The target is a DinB-like domain-containing protein from Bacillaceae: MPITKEELLKHNRHVSLWVHSLNELSEEKWRKPIAENKWTVAEIISHLSAWDLYIIEHRLAIENEDFPISPIVEKFNTTAAEYARNHSKETILNEFAVNRQKLIECIENIDVQKLQTPFYRNLTILQYLGGFIEHDLHHQKQILDVI

The starting design is a 90-residue minibinder: MKKAKEVVEEAVEELVEEILKEIEALYSAEDENGNTLDILIMPDNDSYSSEADYFVFIILNGERTSKTLESKEEAIKYLRKFGEVAKKVI

Structure prediction before any mutation:
Amino acid sequence: MPITKEELLKHNRHVSLWVHSLNELSEEKWRKPIAENKWTVAEIISHLSAWDLYIIEHRLAIENEDFPISPIVEKFNTTAAEYARNHSKETILNEFAVNRQKLIECIENIDVQKLQTPFYRNLTILQYLGGFIEHDLHHQKQILDVI
Amino acid sequence: MKKAKEVVEEAVEELVEEILKEIEALYSAEDENGNTLDILIMPDNDSYSSEADYFVFIILNGERTSKTLESKEEAIKYLRKFGEVAKKVI
């Protein structure tokens, strides 16, 4: 069954509230790797925030309907993790909140018909952002398993 | 128009190339019978080692499936396995 605009918004609002609750983590838990040789909670949240901003600026804001060339994903993700190592919990959580709220507002302002119109071949905006629901849940589970 | 088998084979070949380039892989197509295939693959490196996990999201005729694979090689294996199954169903 296809995901609806309402379900997409419900998910994104729920995730935003959950990430806000991470203010209560001790610095030790915030900076501890999920597992040996894995990112920390901080690095994961920065990674999600960076992708929100990329999607807003490069996938949802495109007026020409050209689908932009993807970034080199490993370098993009590594840069987001590096950012987290150099910034406070407060900074990272505030930036996630700002970026996810912008994503929510973009979704709210896109007509349901446009969300269901292909923007890249047969892939709709709704299907694309639905994939990021699964991505959010994957990382949420990683974090919940260690806090 | 392309036959279902050709669409699936082209999808797999194209996405394997994109996985090898370590970029986000996006594929979307429709065959002559109206079957739709949409695939999103992204390296989801959450490790300091050289190996990234790969997040794979597939929509086949509206049915959603997702999986995280632990390496480039595992993602390619999964994608090829999916391709063989899809050719029999489409």

The site on the target combines helices, carrying W51, Y128, H47, H135 and H139, with loops around W39, S70 and N122. Every structure and binding outcome here is computed, and none has been checked by experiment. The starting design, our first working design, cannot be placed reliably on the target.

The first mutant combines E to R at position 24, in a loop, with S to N at position 28, in strand 1. Neither original residue has dependable contacts. Predicted binding is down, and both substitutions are dropped. With the pose still uncertain, no contact explains why.

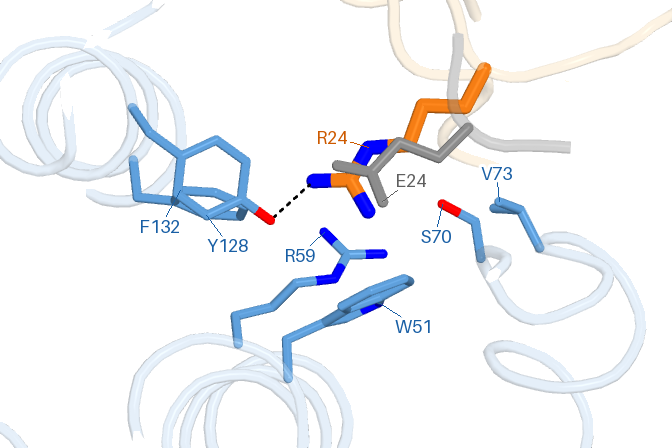
E to R at position 24 near target W51, R59 and Y128, with the old side chain gray, the new one orange and target residues blue. Dashes in these pictures mark polar contacts in a single prediction; the text counts only contacts that most of the models share.

Next comes S to V at position 66, in strand 4, also without known partners. This variant keeps about the same predicted affinity. It still has no settled pose, and S66 stays.

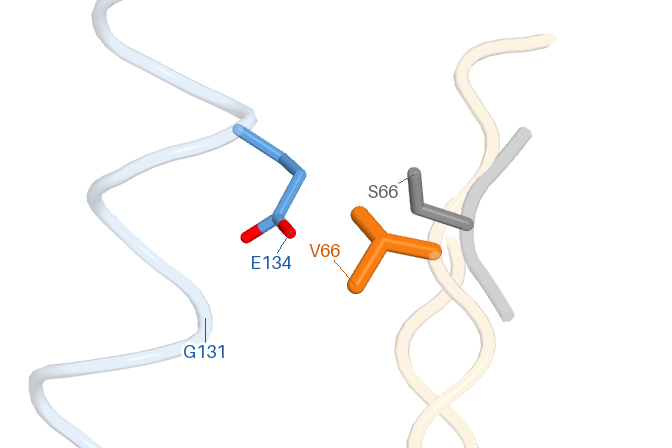
S to V at position 66, with target G131 and E134.

E to G at position 22 removes a loop side chain whose contacts are likewise unknown. Computed affinity rises sharply, making this the working design. The binder now docks, and its G22 forms a backbone-to-backbone hydrogen bond with target V73. Small, flexible glycine probably lets the two main chains meet.

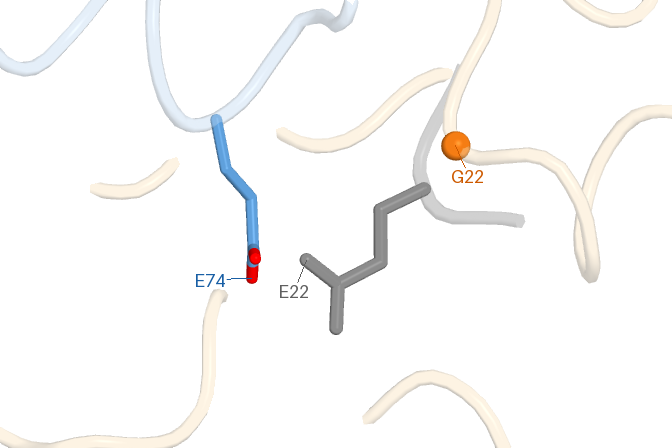
E to G at position 22, with target E74.

D to E at position 46 lengthens a loop residue that packs against target K38 and W39, forms a salt bridge with K38, and hydrogen-bonds to Q142 and the W39 backbone. The binder is predicted to be less potent, so D46 stays. Glutamate keeps those bonds and adds one to target H138, but loses the K38 packing. A close fit may matter more than an extra bond.

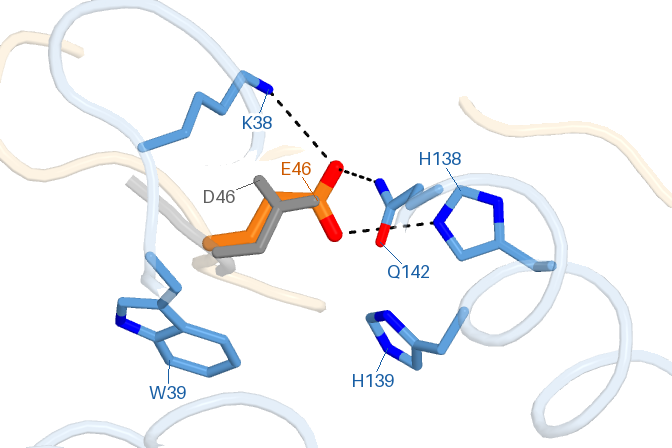
D to E at position 46, with target K38, W39, H138 and Q142.

A to N at position 29 alters a strand 1 residue that only grazes target N122. Here the prediction is that binding goes up, and the substitution is kept. Asparagine makes the same marginal contact, leaving the gain unexplained.

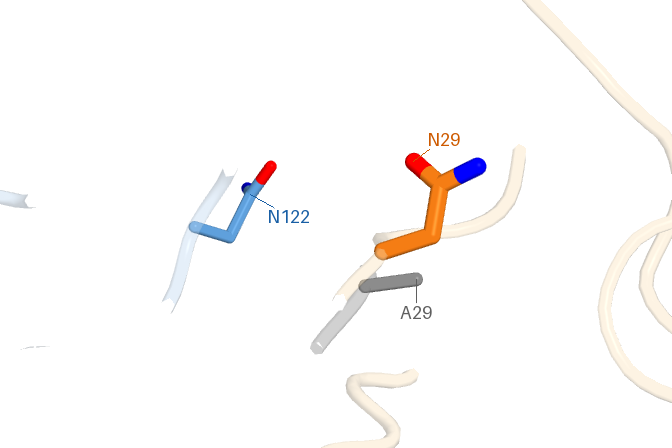
A to N at position 29, with target N122.

F to L at position 57, in strand 3, replaces a ring lying on target G130, G131 and E134. This variant loses predicted affinity and is set aside. Leucine misses G130, and binder L40, F55 and I59 lose contacts, although R64 gains some. Glycines leave a flat patch on a helix, which a ring may cover better.

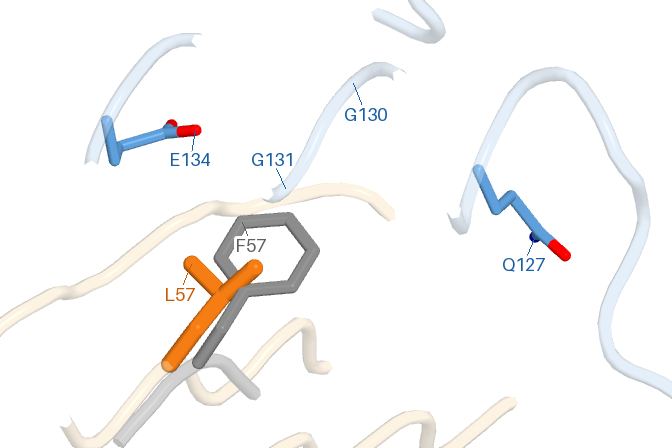
F to L at position 57, with target G130, G131 and E134.

S to Y at position 28 enlarges a residue that nestles against target N122 and L123 and hydrogen-bonds to their backbone. Computed affinity falls steeply, and serine stays. Tyrosine reaches target Q127 but gives up both backbone bonds, probably because its hydroxyl sits too far out.

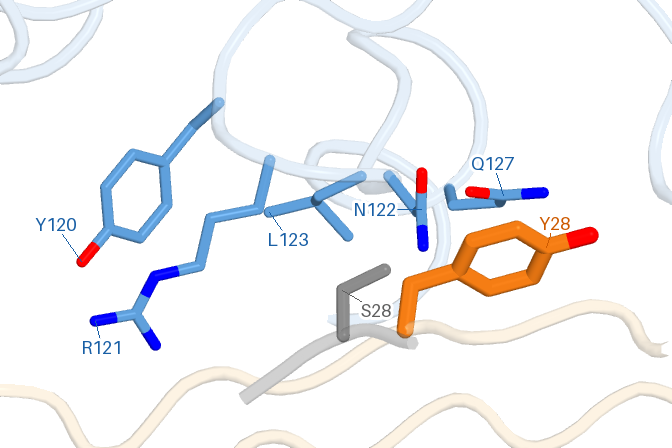
S to Y at position 28, with target N122, L123 and Q127.

S to D at position 28 puts a short acid in place of that same partner of target N122 and L123. The mutant is expected to bind far less well than the working design and is discarded. It no longer docks reliably. Aspartate cannot donate a hydrogen bond as serine does, which may be the cause.

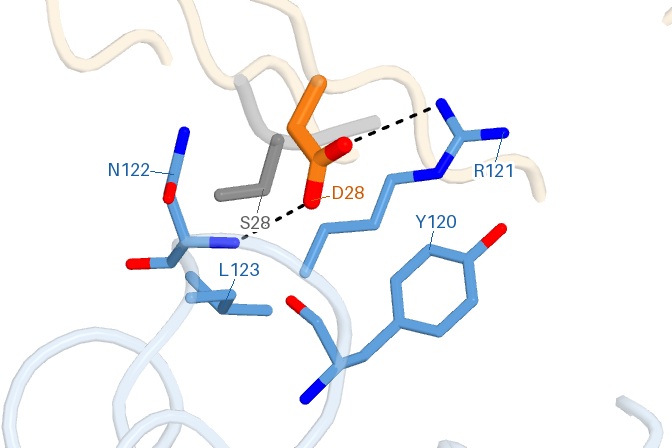
S to D at position 28, with target Y120 through L123.

F to W at position 55 expands a strand 3 ring that touches target G131, E134 and H135. Modelled binding is down, so F55 remains. Tryptophan loses the G131 contact, while binder F57 and R64 also lose contacts, suggesting that the bulk shifts the sheet.

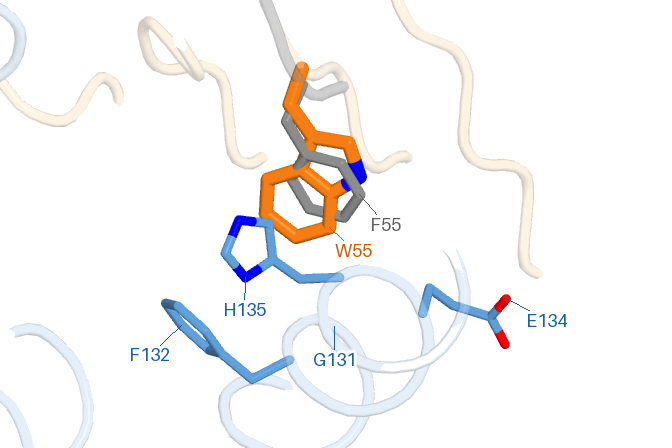
F to W at position 55, with target G131, E134 and H135.

The next mutant pairs D to Y at position 46 with R to F at position 64, in strand 4. The aspartate engages target K38, W39 and Q142; the arginine touches target I3 and pairs with E7. The variant loses a great deal of predicted affinity and is dropped. The new rings find target I34 and Q127 respectively, but both salt bridges and the Q142 bond vanish, as does binder G22's backbone bond. Packing seems a poor replacement, though neither substitution can be blamed alone.

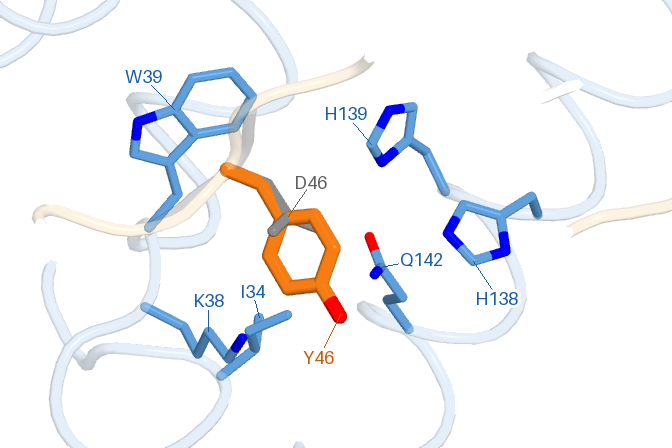
D to Y at position 46, with target I34, K38, W39 and Q142.

D to E at position 44 extends a strand 2 acid that hydrogen-bonds to target H47, H135 and H139. Computed affinity drops sharply, and D44 stays. All three bonds survive, so the contacts explain little, though binder F55 leaves target G131. Perhaps the longer chain fits among the histidines only with strain.

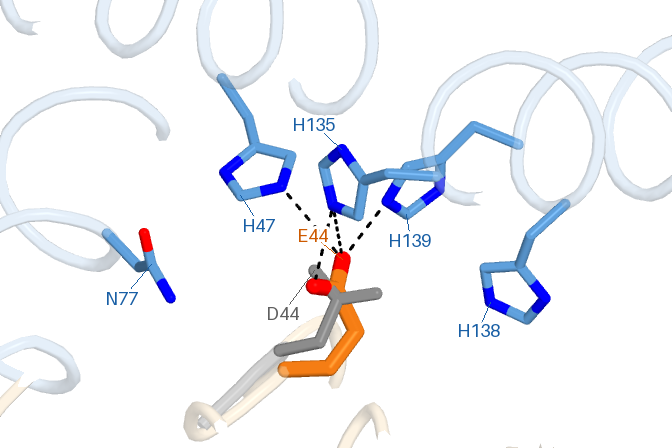
D to E at position 44, with target H47, H135 and H139.

L to I at position 26, in strand 1, comes with P to I at position 43, in strand 2. The leucine lies among target F67, Y120 and Y128; the proline touches target V73 and E74 and bonds through its backbone to N77. The pair is predicted to make the binder more potent, and both are carried forward. Their contacts persist except with E74. Binder L40 shifts from target F132 to Y128, and binder M42 trades target W51 for G131 and H135. Isoleucine suits strands and may seat the sheet better, but the two effects cannot be separated.

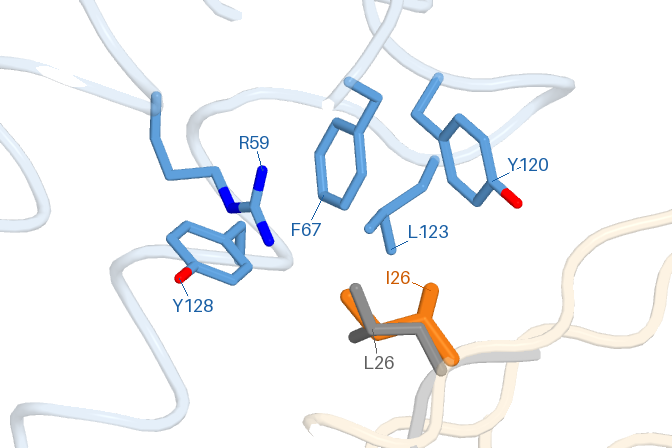
L to I at position 26, with target F67, Y120 and Y128.

E to D at position 24 is joined by Y to F at position 54, in strand 3. The glutamate forms a salt bridge with target R59, rests against W51, S70 and Y128, and hydrogen-bonds to the latter two; the tyrosine just brushes target E74. Predicted binding is far down, and neither is kept. At position 24 only the backbone bond to S70 remains, and the new phenylalanine has no steady partner. Lost reach is a plausible cause, though it is not tested alone.

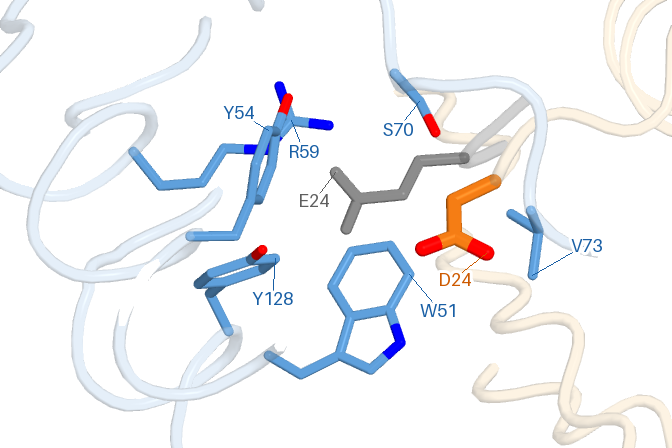
E to D at position 24, with target W51, R59, S70 and Y128.

G to R at position 22 accompanies Y to A at position 48. The glycine bonds to target V73, while the loop tyrosine lies against target W39, E43, T78, A81, E82 and R85, hydrogen-bonding to several. This variant loses much predicted affinity and is discarded. Arginine runs along target I69 through I72, and binder K21 takes over the V73 bond. Alanine merely skims target N37. The emptied tyrosine pocket is a likely cost, but either substitution could contribute.

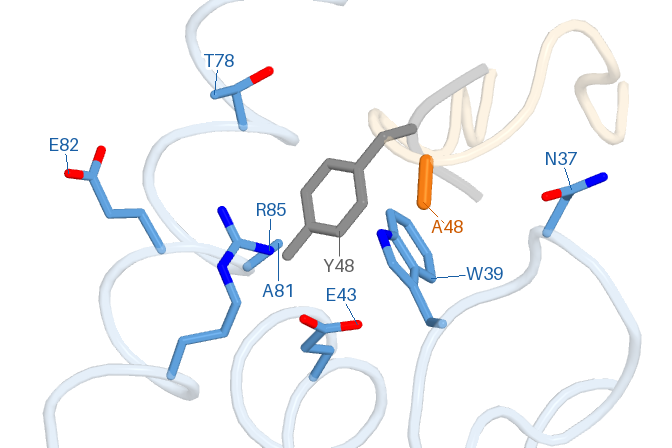
Y to A at position 48, with target W39, E43, A81 and R85.

E to A at position 24 is combined with M to E at position 42, in strand 2. The original glutamate engages target W51, R59, S70 and Y128, and the methionine covers target G131, F132 and H135. Computed affinity falls far, so the working design stands. Alanine keeps the S70 bond and touches target V73, while the new glutamate retains only F132. Losing a salt bridge and putting charge on a largely nonpolar patch may both hurt.

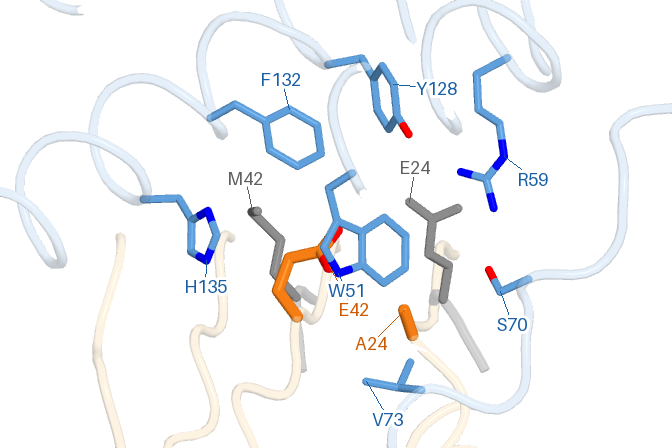
E to A at position 24 and M to E at position 42, with target R59, Y128, F132 and H135.

S to K at position 66 replaces a residue that now scarcely reaches target E134. The mutant is expected to be about as potent as the working design and is not adopted. Lysine packs against E134 and forms a salt bridge, whose benefit may be offset by shedding water and restraining a flexible chain.

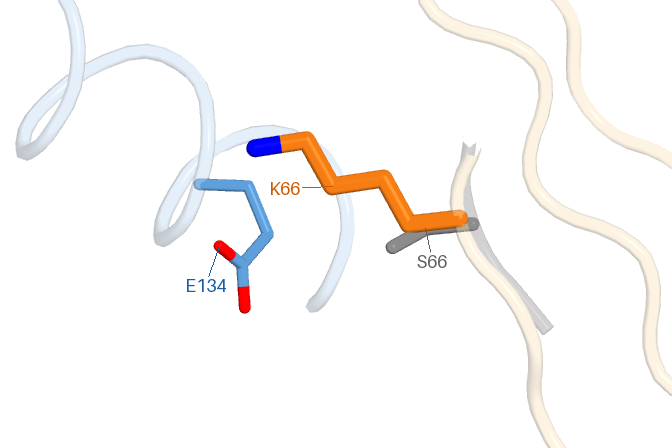
S to K at position 66, with target E134.

M to I at position 42 adds branching where methionine meets target G131, F132 and H135. The prediction is that binding is essentially flat, and methionine stays. Isoleucine touches the same residues, suggesting that either medium-sized hydrophobic chain fits.

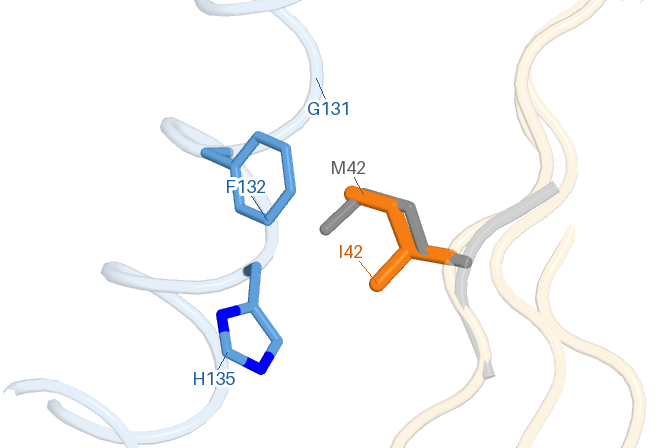
M to I at position 42, with target G131, F132 and H135.

M to Y at position 42 brings a ring to that same patch of target G131, F132 and H135. This variant suffers a large loss of predicted affinity and is dropped. Tyrosine holds only F132, and contacts rearrange along the binder loop from N45 to Y48. The rigid ring is probably too bulky.

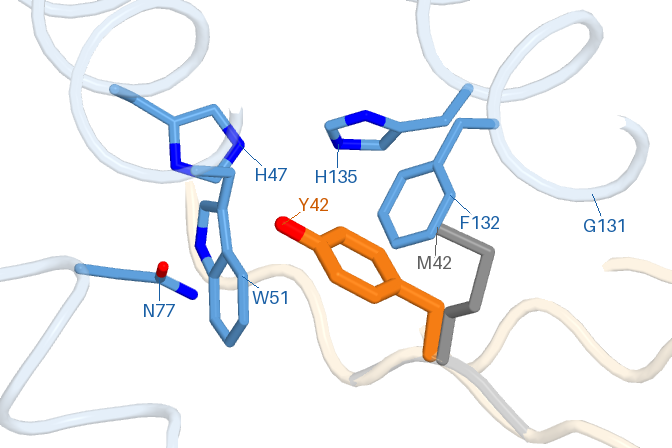
M to Y at position 42, with target G131, F132 and H135.

The best design overall, predicted to bind far better than the start and with a confidently modelled interface, carries G22, I26, N29 and I43: MKKAKEVVEEAVEELVEEILKGIEAIYSNEDENGNTLDILIMIDNDSYSSEADYFVFIILNGERTSKTLESKEEAIKYLRKFGEVAKKVI

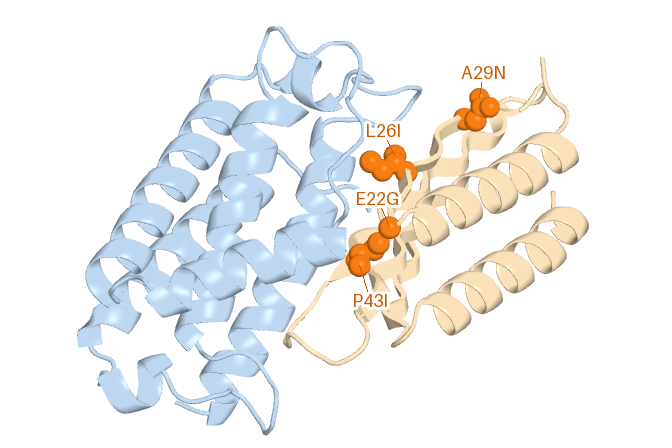
The final complex, with the target pale blue, the binder pale orange and side chains that differ from the start as orange spheres.

Against this target, the predictions favor polar binder residues of just the length needed: D44 among the target's histidines, D46 beside its K38, S28 against its N122 and L123 backbone and, judging from paired substitutions, E24 reaching its R59. They also favor glycine at position 22, where the backbone meets target V73.

For packing, they favor isoleucines at binder positions 26 and 43 taken together, methionine or isoleucine at 42, phenylalanines at 55 and 57, and probably tyrosine at 48. Asparagine at 29 helps for reasons unseen, while an added salt bridge at 66 makes little difference. They argue against lengthening the acids at 44 and 46, a bulky or acidic residue at 28, resizing the side chains at 55 and 57, and tyrosine or possibly charge at 42.